# Substitutions in a two-helix minibinder against a deltaproteobacterial protein

The target was a cytoplasmic protein from unclassified Deltaproteobacteria, and the sequence used may be just one domain of it.

Target: MMDEQPDNLEFKIDRSNLYSEESFSDLKTGTIKRLTPVKADGSMDKSRKTIFVGHTSILTPNGPLPIQNNIPAKDLQQAIKKFPEVMQLAMDQLIEEVKRYQEQEQGRIQKADSGLIIPGR

The starting binder had 65 residues.

Starting design: SEEELAAFLRTYLEVLAAKLRALEEAEARGEGSEEEARRRRFRAFQVRERMRSTEAYLRRYDASQ

Structure prediction before any mutation:
Amino acid sequence: MMDEQPDNLEFKIDRSNLYSEESFSDLKTGTIKRLTPVKADGSMDKSRKTIFVGHTSILTPNGPLPIQNNIPAKDLQQAIKKFPEVMQLAMDQLIEEVKRYQEQEQGRIQKADSGLIIPGR
Amino acid sequence: SEEELAAFLRTYLEVLAAKLRALEEAEARGEGSEEEARRRRFRAFQVRERMRSTEAYLRRYDASQ
Repeated sequence: MMDEQPDNLEFKIDRSNLYSEESFSDLKTGTIKRLTPVKADGSMDKSRKTIFVGHTSILTPNGPLPIQNNIPAKDLQQAIKKFPEVMQLAMDQLIEEVKRYQEQEQGRIQKADSGLIIPGR
Repeated sequence: SEEELAAFLRTYLEVLAAKLRALEEAEARGEGSEEEARRRRFRAFQVRERMRSTEAYLRRYDASQ
């Protein structure tokens, strides 16, 4: 049995960057994941801060489009309060990033044929 | 339109791939403090997750065509 895979797929878990993950869902609007830093033996790593990540979906004609973003919060209550603002920001940033990329490409290659319609405000 | 959204998301995958490449290059060079490297690795994880979900959406769209 070979110790290395020819396809260069590496499944090595980074022992210095491990988190315990809890999911909190209202089964409707979204999910907040709380990532608590842990050491390789599973005990709490007090040298790193807890991270909150918000998850939601945007309804589209072709089904749901998942959106996620970090929620800067000290606890779950604060993460819940910030969730709507943070998820809206994530959507706005996604749209702006694609718009900027398209303008860059159009500006370099084609300046007369900008026919794409970008979803947004 | 669904077609415009799919095209938008294909472009978004290109943006995400570029972000991931930049993060992986910084990791290979060992840039930043240990804390900065941890944040970089978390961001790379998030970019990979976003790429997976976007690809899954596009696969559903392609199958519906």

The site on the target included a helix bearing L94, I95, E97, V98 and Y101, a loop from T60 to G63 leading into a strand from P64 to N70, and a strand patch around L35 and I51. The binder's first helix lay mainly against the target helix, while its second followed the loop and strands.

All structures and changes in binding described here were computed, and none was measured. Each mutant was built on the current lead, at first the starting design, and compared with it. Substitutions always refer to the binder.

## R60Q and Y61Q

Near the end of the second helix, R60 hydrogen-bonded to the backbone of target P64, and Y61 rested on target N62. With both changed to glutamine, predicted binding went down. The mutant had no reliable pose. Losing arginine's reach or tyrosine's flat surface could have mattered, but the two were not separated.

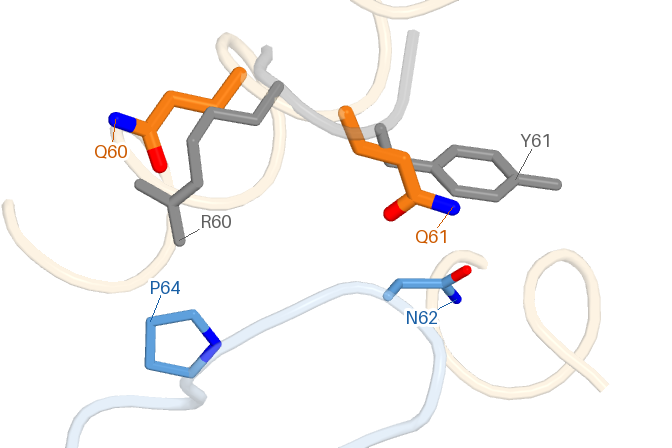
R60Q and Y61Q near target N62 and P64, with old side chains in gray, new ones in orange and target residues in blue. Each close-up shows one of several predicted models, with close polar atoms joined by dashes; the discussion ignores those that don't recur across predictions.

## E4D and F42W

E4, in the first helix, had no lasting contact with the target, while F42, in the second, lay against target I51. Taking on E4D and F42W was predicted to impair engagement. The complex could not be modelled with confidence. Tryptophan may have been too bulky for the patch, though E4D could also have contributed.

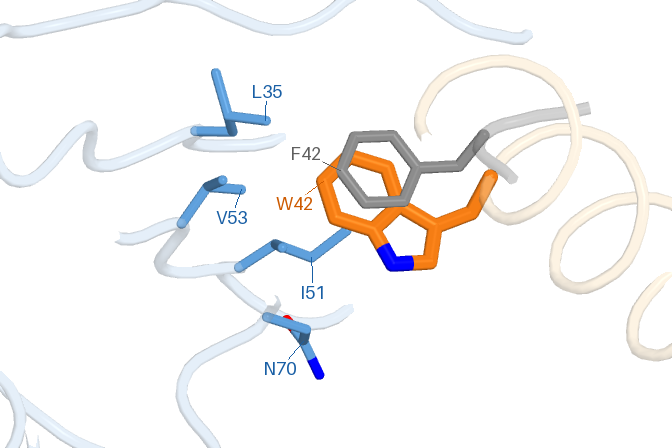
F42W beside target L35, I51, V53 and N70.

## F8Y

F8, in the first helix, sat against target L94, I95 and V98. The computed effect of F8Y on binding was detrimental. No dependable pose emerged, but tyrosine's added hydroxyl would plausibly be hard to accommodate among these greasy side chains.

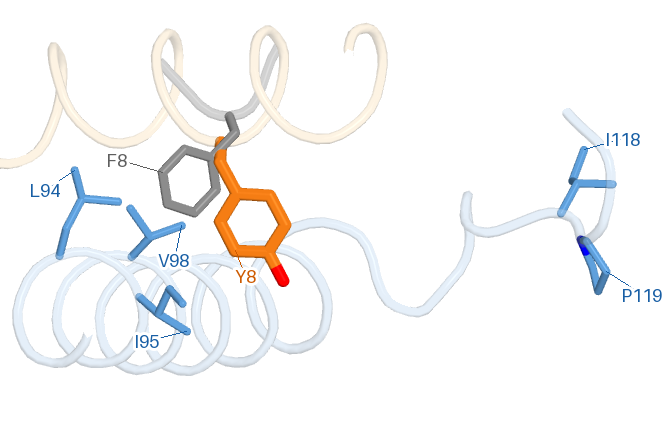
F8Y with target L94, I95, V98, I118 and P119.

## E4Y

This mutant put a tyrosine in place of E4, which had no regular partner on the target. Judged against the current lead, the predicted effect was neutral. Tyrosine found no steady partner either, suggesting that the position lay outside the working interface.

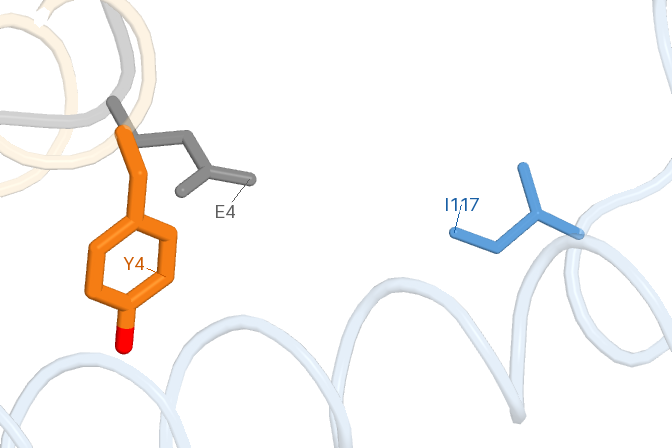
E4Y and target I117.

## F8W

Here tryptophan replaced F8, the ring nestled against target L94, I95 and V98. Modelled binding went down, and the binder's placement became uncertain. Like tyrosine, tryptophan is larger than phenylalanine and carries a polar group, so both results hinted at a snug, nonpolar spot.

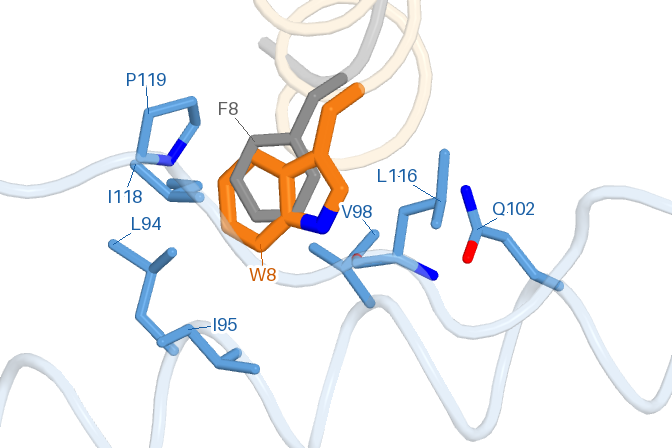
F8W among target residues including L94, I95, V98 and Q102.

## V15S

V15, farther along the first helix, leaned on the ring of target Y101. With V15S, engagement was expected to be severely impaired. There was no trustworthy pose to inspect, but small, polar serine probably could not supply the hydrophobic surface that valine offered the ring.

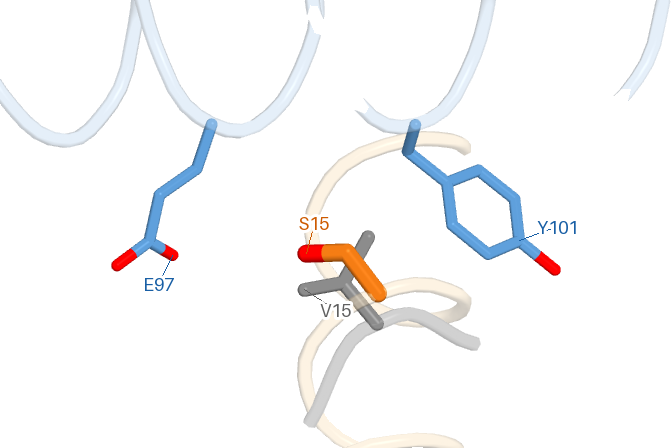
V15S next to target E97 and Y101.

## S53D

S53, in the second helix, touched P66 on the target strand. The predicted effect of S53D on binding was strongly favorable, and this mutant became the current lead.

Aspartate kept the contact with P66, and binder E49, a turn away, gained a hydrogen bond to target Q68. The new charge may have nudged E49 toward that partner, although the contacts did not fully explain so large a gain.

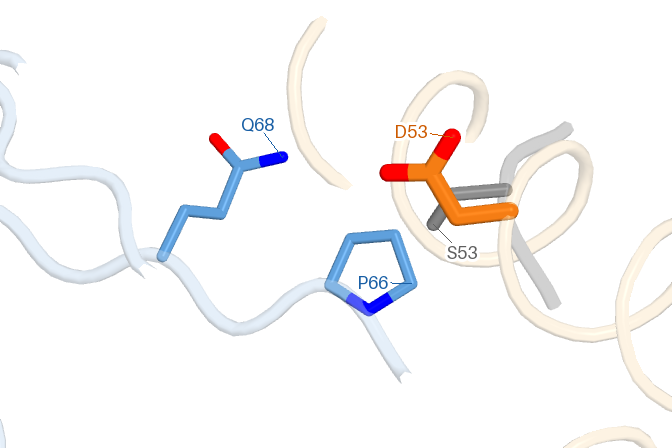
S53D with target P66 and Q68.

## E14Q

E14, in the first helix, both lay against target Y101 and hydrogen-bonded to it. Relative to the current lead, the computed effect of E14Q was neutral, so it was not kept. Glutamine held the packing but lost the hydrogen bond, while binder R50 picked up one to the backbone of target Q68. Either the bond to Y101 was worth little or the changes offset each other.

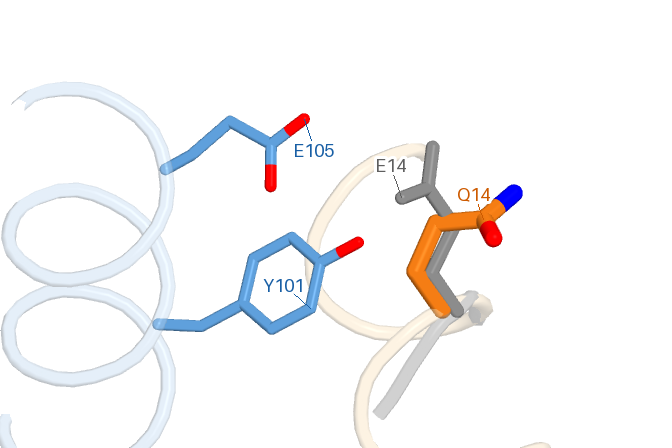
E14Q near target Y101 and E105.

## F42R

In the current lead, F42 covered both L35 and I51 of the target. When arginine replaced it, predicted binding fell. Arginine touched only I51, and in the first helix, binder T11 and V15 lost their contacts with target Q102 and E97, respectively. A flexible, charged side chain was probably a poor cover for this hydrophobic patch.

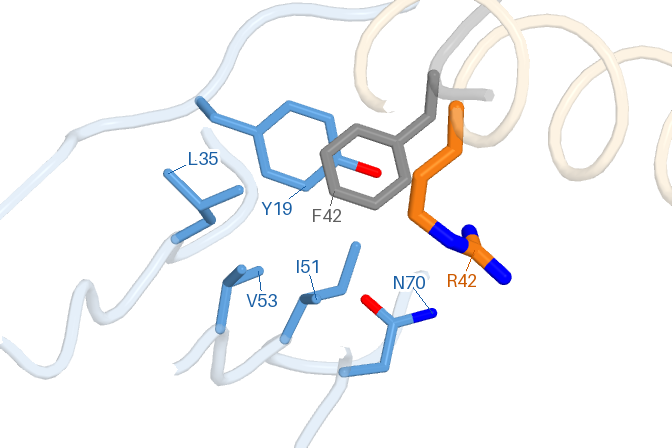
F42R with target Y19, L35, I51, V53 and N70.

## E14K and R60Y

Binder E14 packed and hydrogen-bonded with target Y101, while R60 bonded to the backbone of target P64. Adopting E14K and R60Y together was predicted to impair engagement.

Lysine still lay on Y101 and tyrosine settled against target N62, but both hydrogen bonds were gone, as was the contact between binder T11 and target Q102. Since E14Q had shed its bond without apparent cost, R60Y was a reasonable suspect, though lysine's positive charge could not be ruled out.

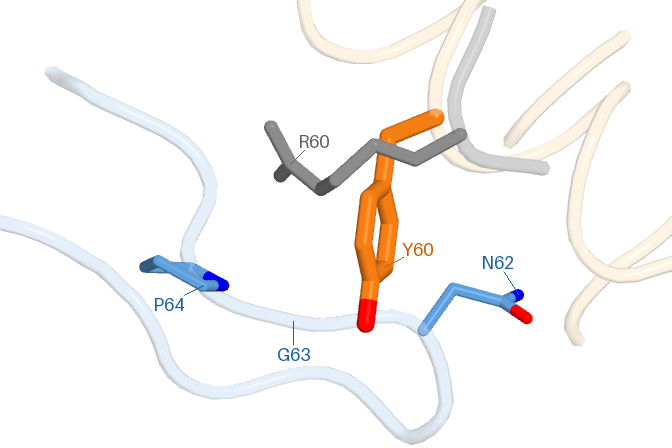
R60Y beside target N62, G63 and P64.

## F42T and S64D

F42 spanned target L35 and I51, whereas S64, near the binder's C-terminus, only grazed target N62. The modelled effect of F42T with S64D was strongly detrimental.

Threonine gave up the hydrophobic contacts and hydrogen-bonded to target N17, while aspartate still only brushed N62. Binder R50 gained a bond to the backbone of target Q68, and V15 lost touch with target E97. Uncovering the greasy patch seemed the likelier cause, but neither substitution was tested alone.

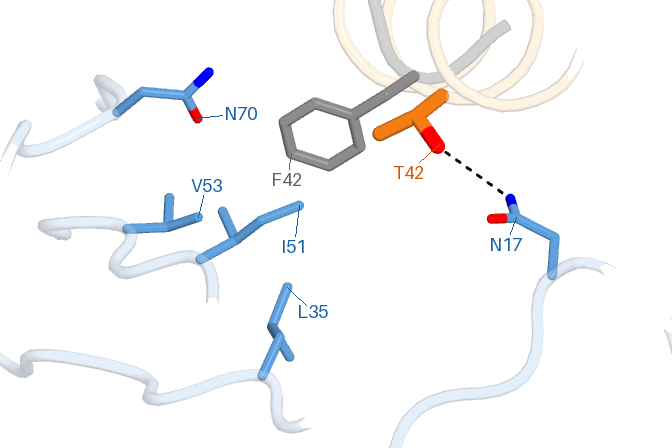
F42T with target N17, L35, I51, V53 and N70.

## E2L

At the start of the first helix, E2 rested on target P61 and hydrogen-bonded to the backbone of target N62. Judged against the current lead, E2L brought a predicted improvement, and it was carried forward alongside S53D.

Leucine packed against both P61 and N62, while binder V15 lost its contact with target E97. A nonpolar side chain against the proline ring was apparently worth more than a hydrogen bond for which water could compete.

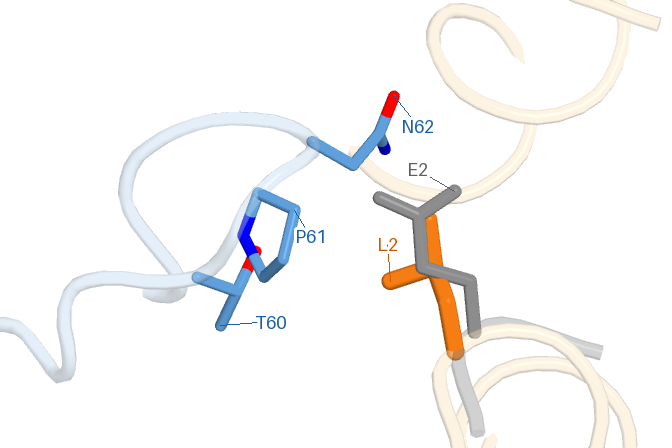
E2L against target T60, P61 and N62.

## E14L

This mutant swapped E14, with its packing and hydrogen bond to target Y101, for leucine. Computed binding stayed put, and the current lead stood. Leucine lay on the ring without the bond, and binder V15 regained target E97. Together with E14Q, this suggested that the position needed neither a negative charge nor the hydrogen bond.

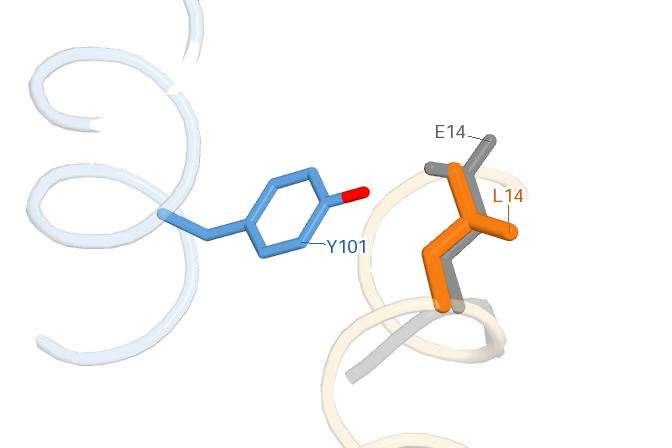
E14L beside target Y101.

## V15F

In the current lead, V15 touched target Y101. With phenylalanine there, engagement was expected to be preserved, and the substitution was not adopted. The larger ring reached target E97 as well as Y101, but the salt bridge from binder K19 to E97 disappeared, perhaps cancelling any gain. Set beside V15S, this pointed to a need for hydrophobicity with some freedom in size.

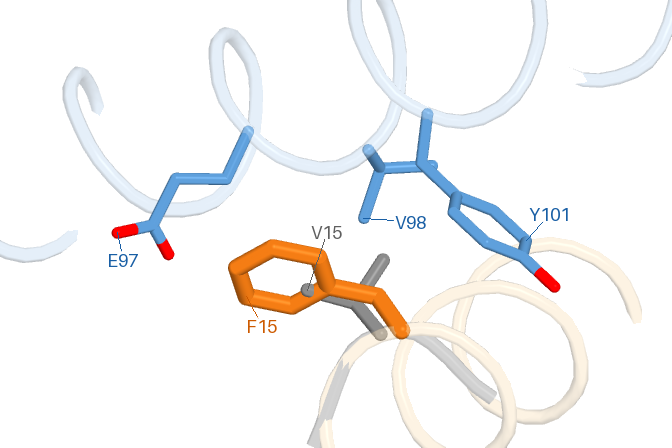
V15F with target E97, V98 and Y101.

## F8L and R50K

F8 packed against target L94, I95 and V98, while R50, in the second helix, by now only skimmed target Q68 and N69. The predicted effect of F8L with R50K was favorable, and both entered the current lead.

Leucine kept the same hydrophobic partners, lysine lay against Q68, and binder V15 touched target E97 again. A compact leucine would suit the snug spot implied by F8Y and F8W, but the gain could have come from either substitution or both.

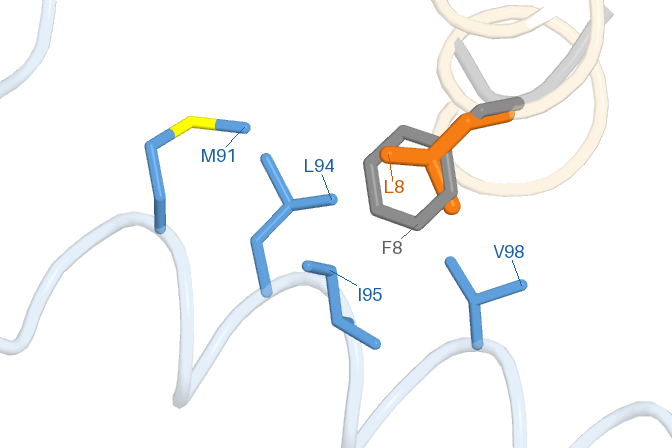
F8L against target M91, L94, I95 and V98.

## Y57T

Y57, in the second helix, packed against target T60, N62, P64 and L65, hydrogen-bonded to T60, and made a backbone hydrogen bond with N62. Compared with the current lead, Y57T caused a large reduction in predicted binding.

Threonine touched only target P66, and the pose shifted. Binder S1 and L5 moved onto the target loop, but L2 lost P61 and N62, and L8 lost target L94. Tyrosine had probably anchored the binder, filling a space that threonine was too short to reach across.

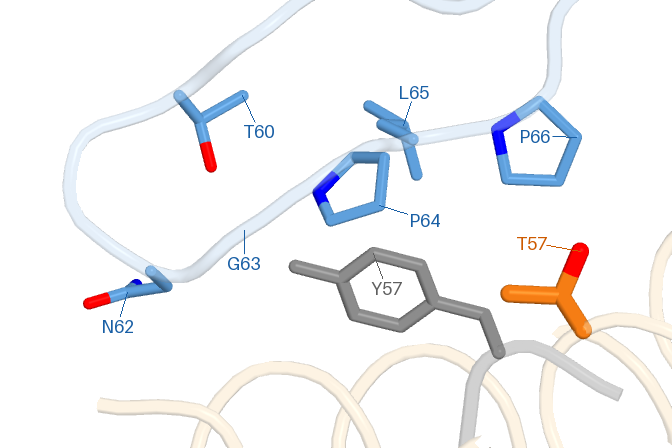
Y57T with target T60, N62, G63, P64, L65 and P66.

## What this target wants from a binder

The best design carried E2L, F8L, R50K and S53D. Its interface was modelled with confidence, and its predicted binding was far better than that of the starting design.

Final design: SLEELAALLRTYLEVLAAKLRALEEAEARGEGSEEEARRRRFRAFQVREKMRDTEAYLRRYDASQ

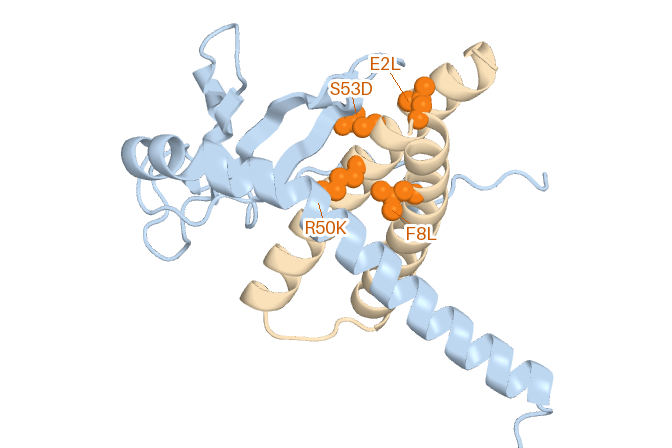
The final complex, with the target in pale blue, the binder in pale orange and side chains that differ from the start as orange spheres.

Along the target helix, the predictions favored nonpolar side chains: leucine or phenylalanine at binder position 8, against L94, I95 and V98, and valine or phenylalanine at 15, against Y101. Position 14 accepted glutamate, glutamine or leucine. Binder L9, T11, Y12 and the K19 salt bridge also served the interface but were never varied.

At the target's loop and strands, the predictions favored leucine at binder position 2, phenylalanine at 42, aspartate at 53 and tyrosine at 57. They also leaned toward arginine at 60 and lysine at 50, though both were tested only in pairs.

The changes to avoid, by these predictions, were a larger aromatic at position 8, a small polar residue at 15, a charged or polar side chain at 42, and shortening Y57 to threonine.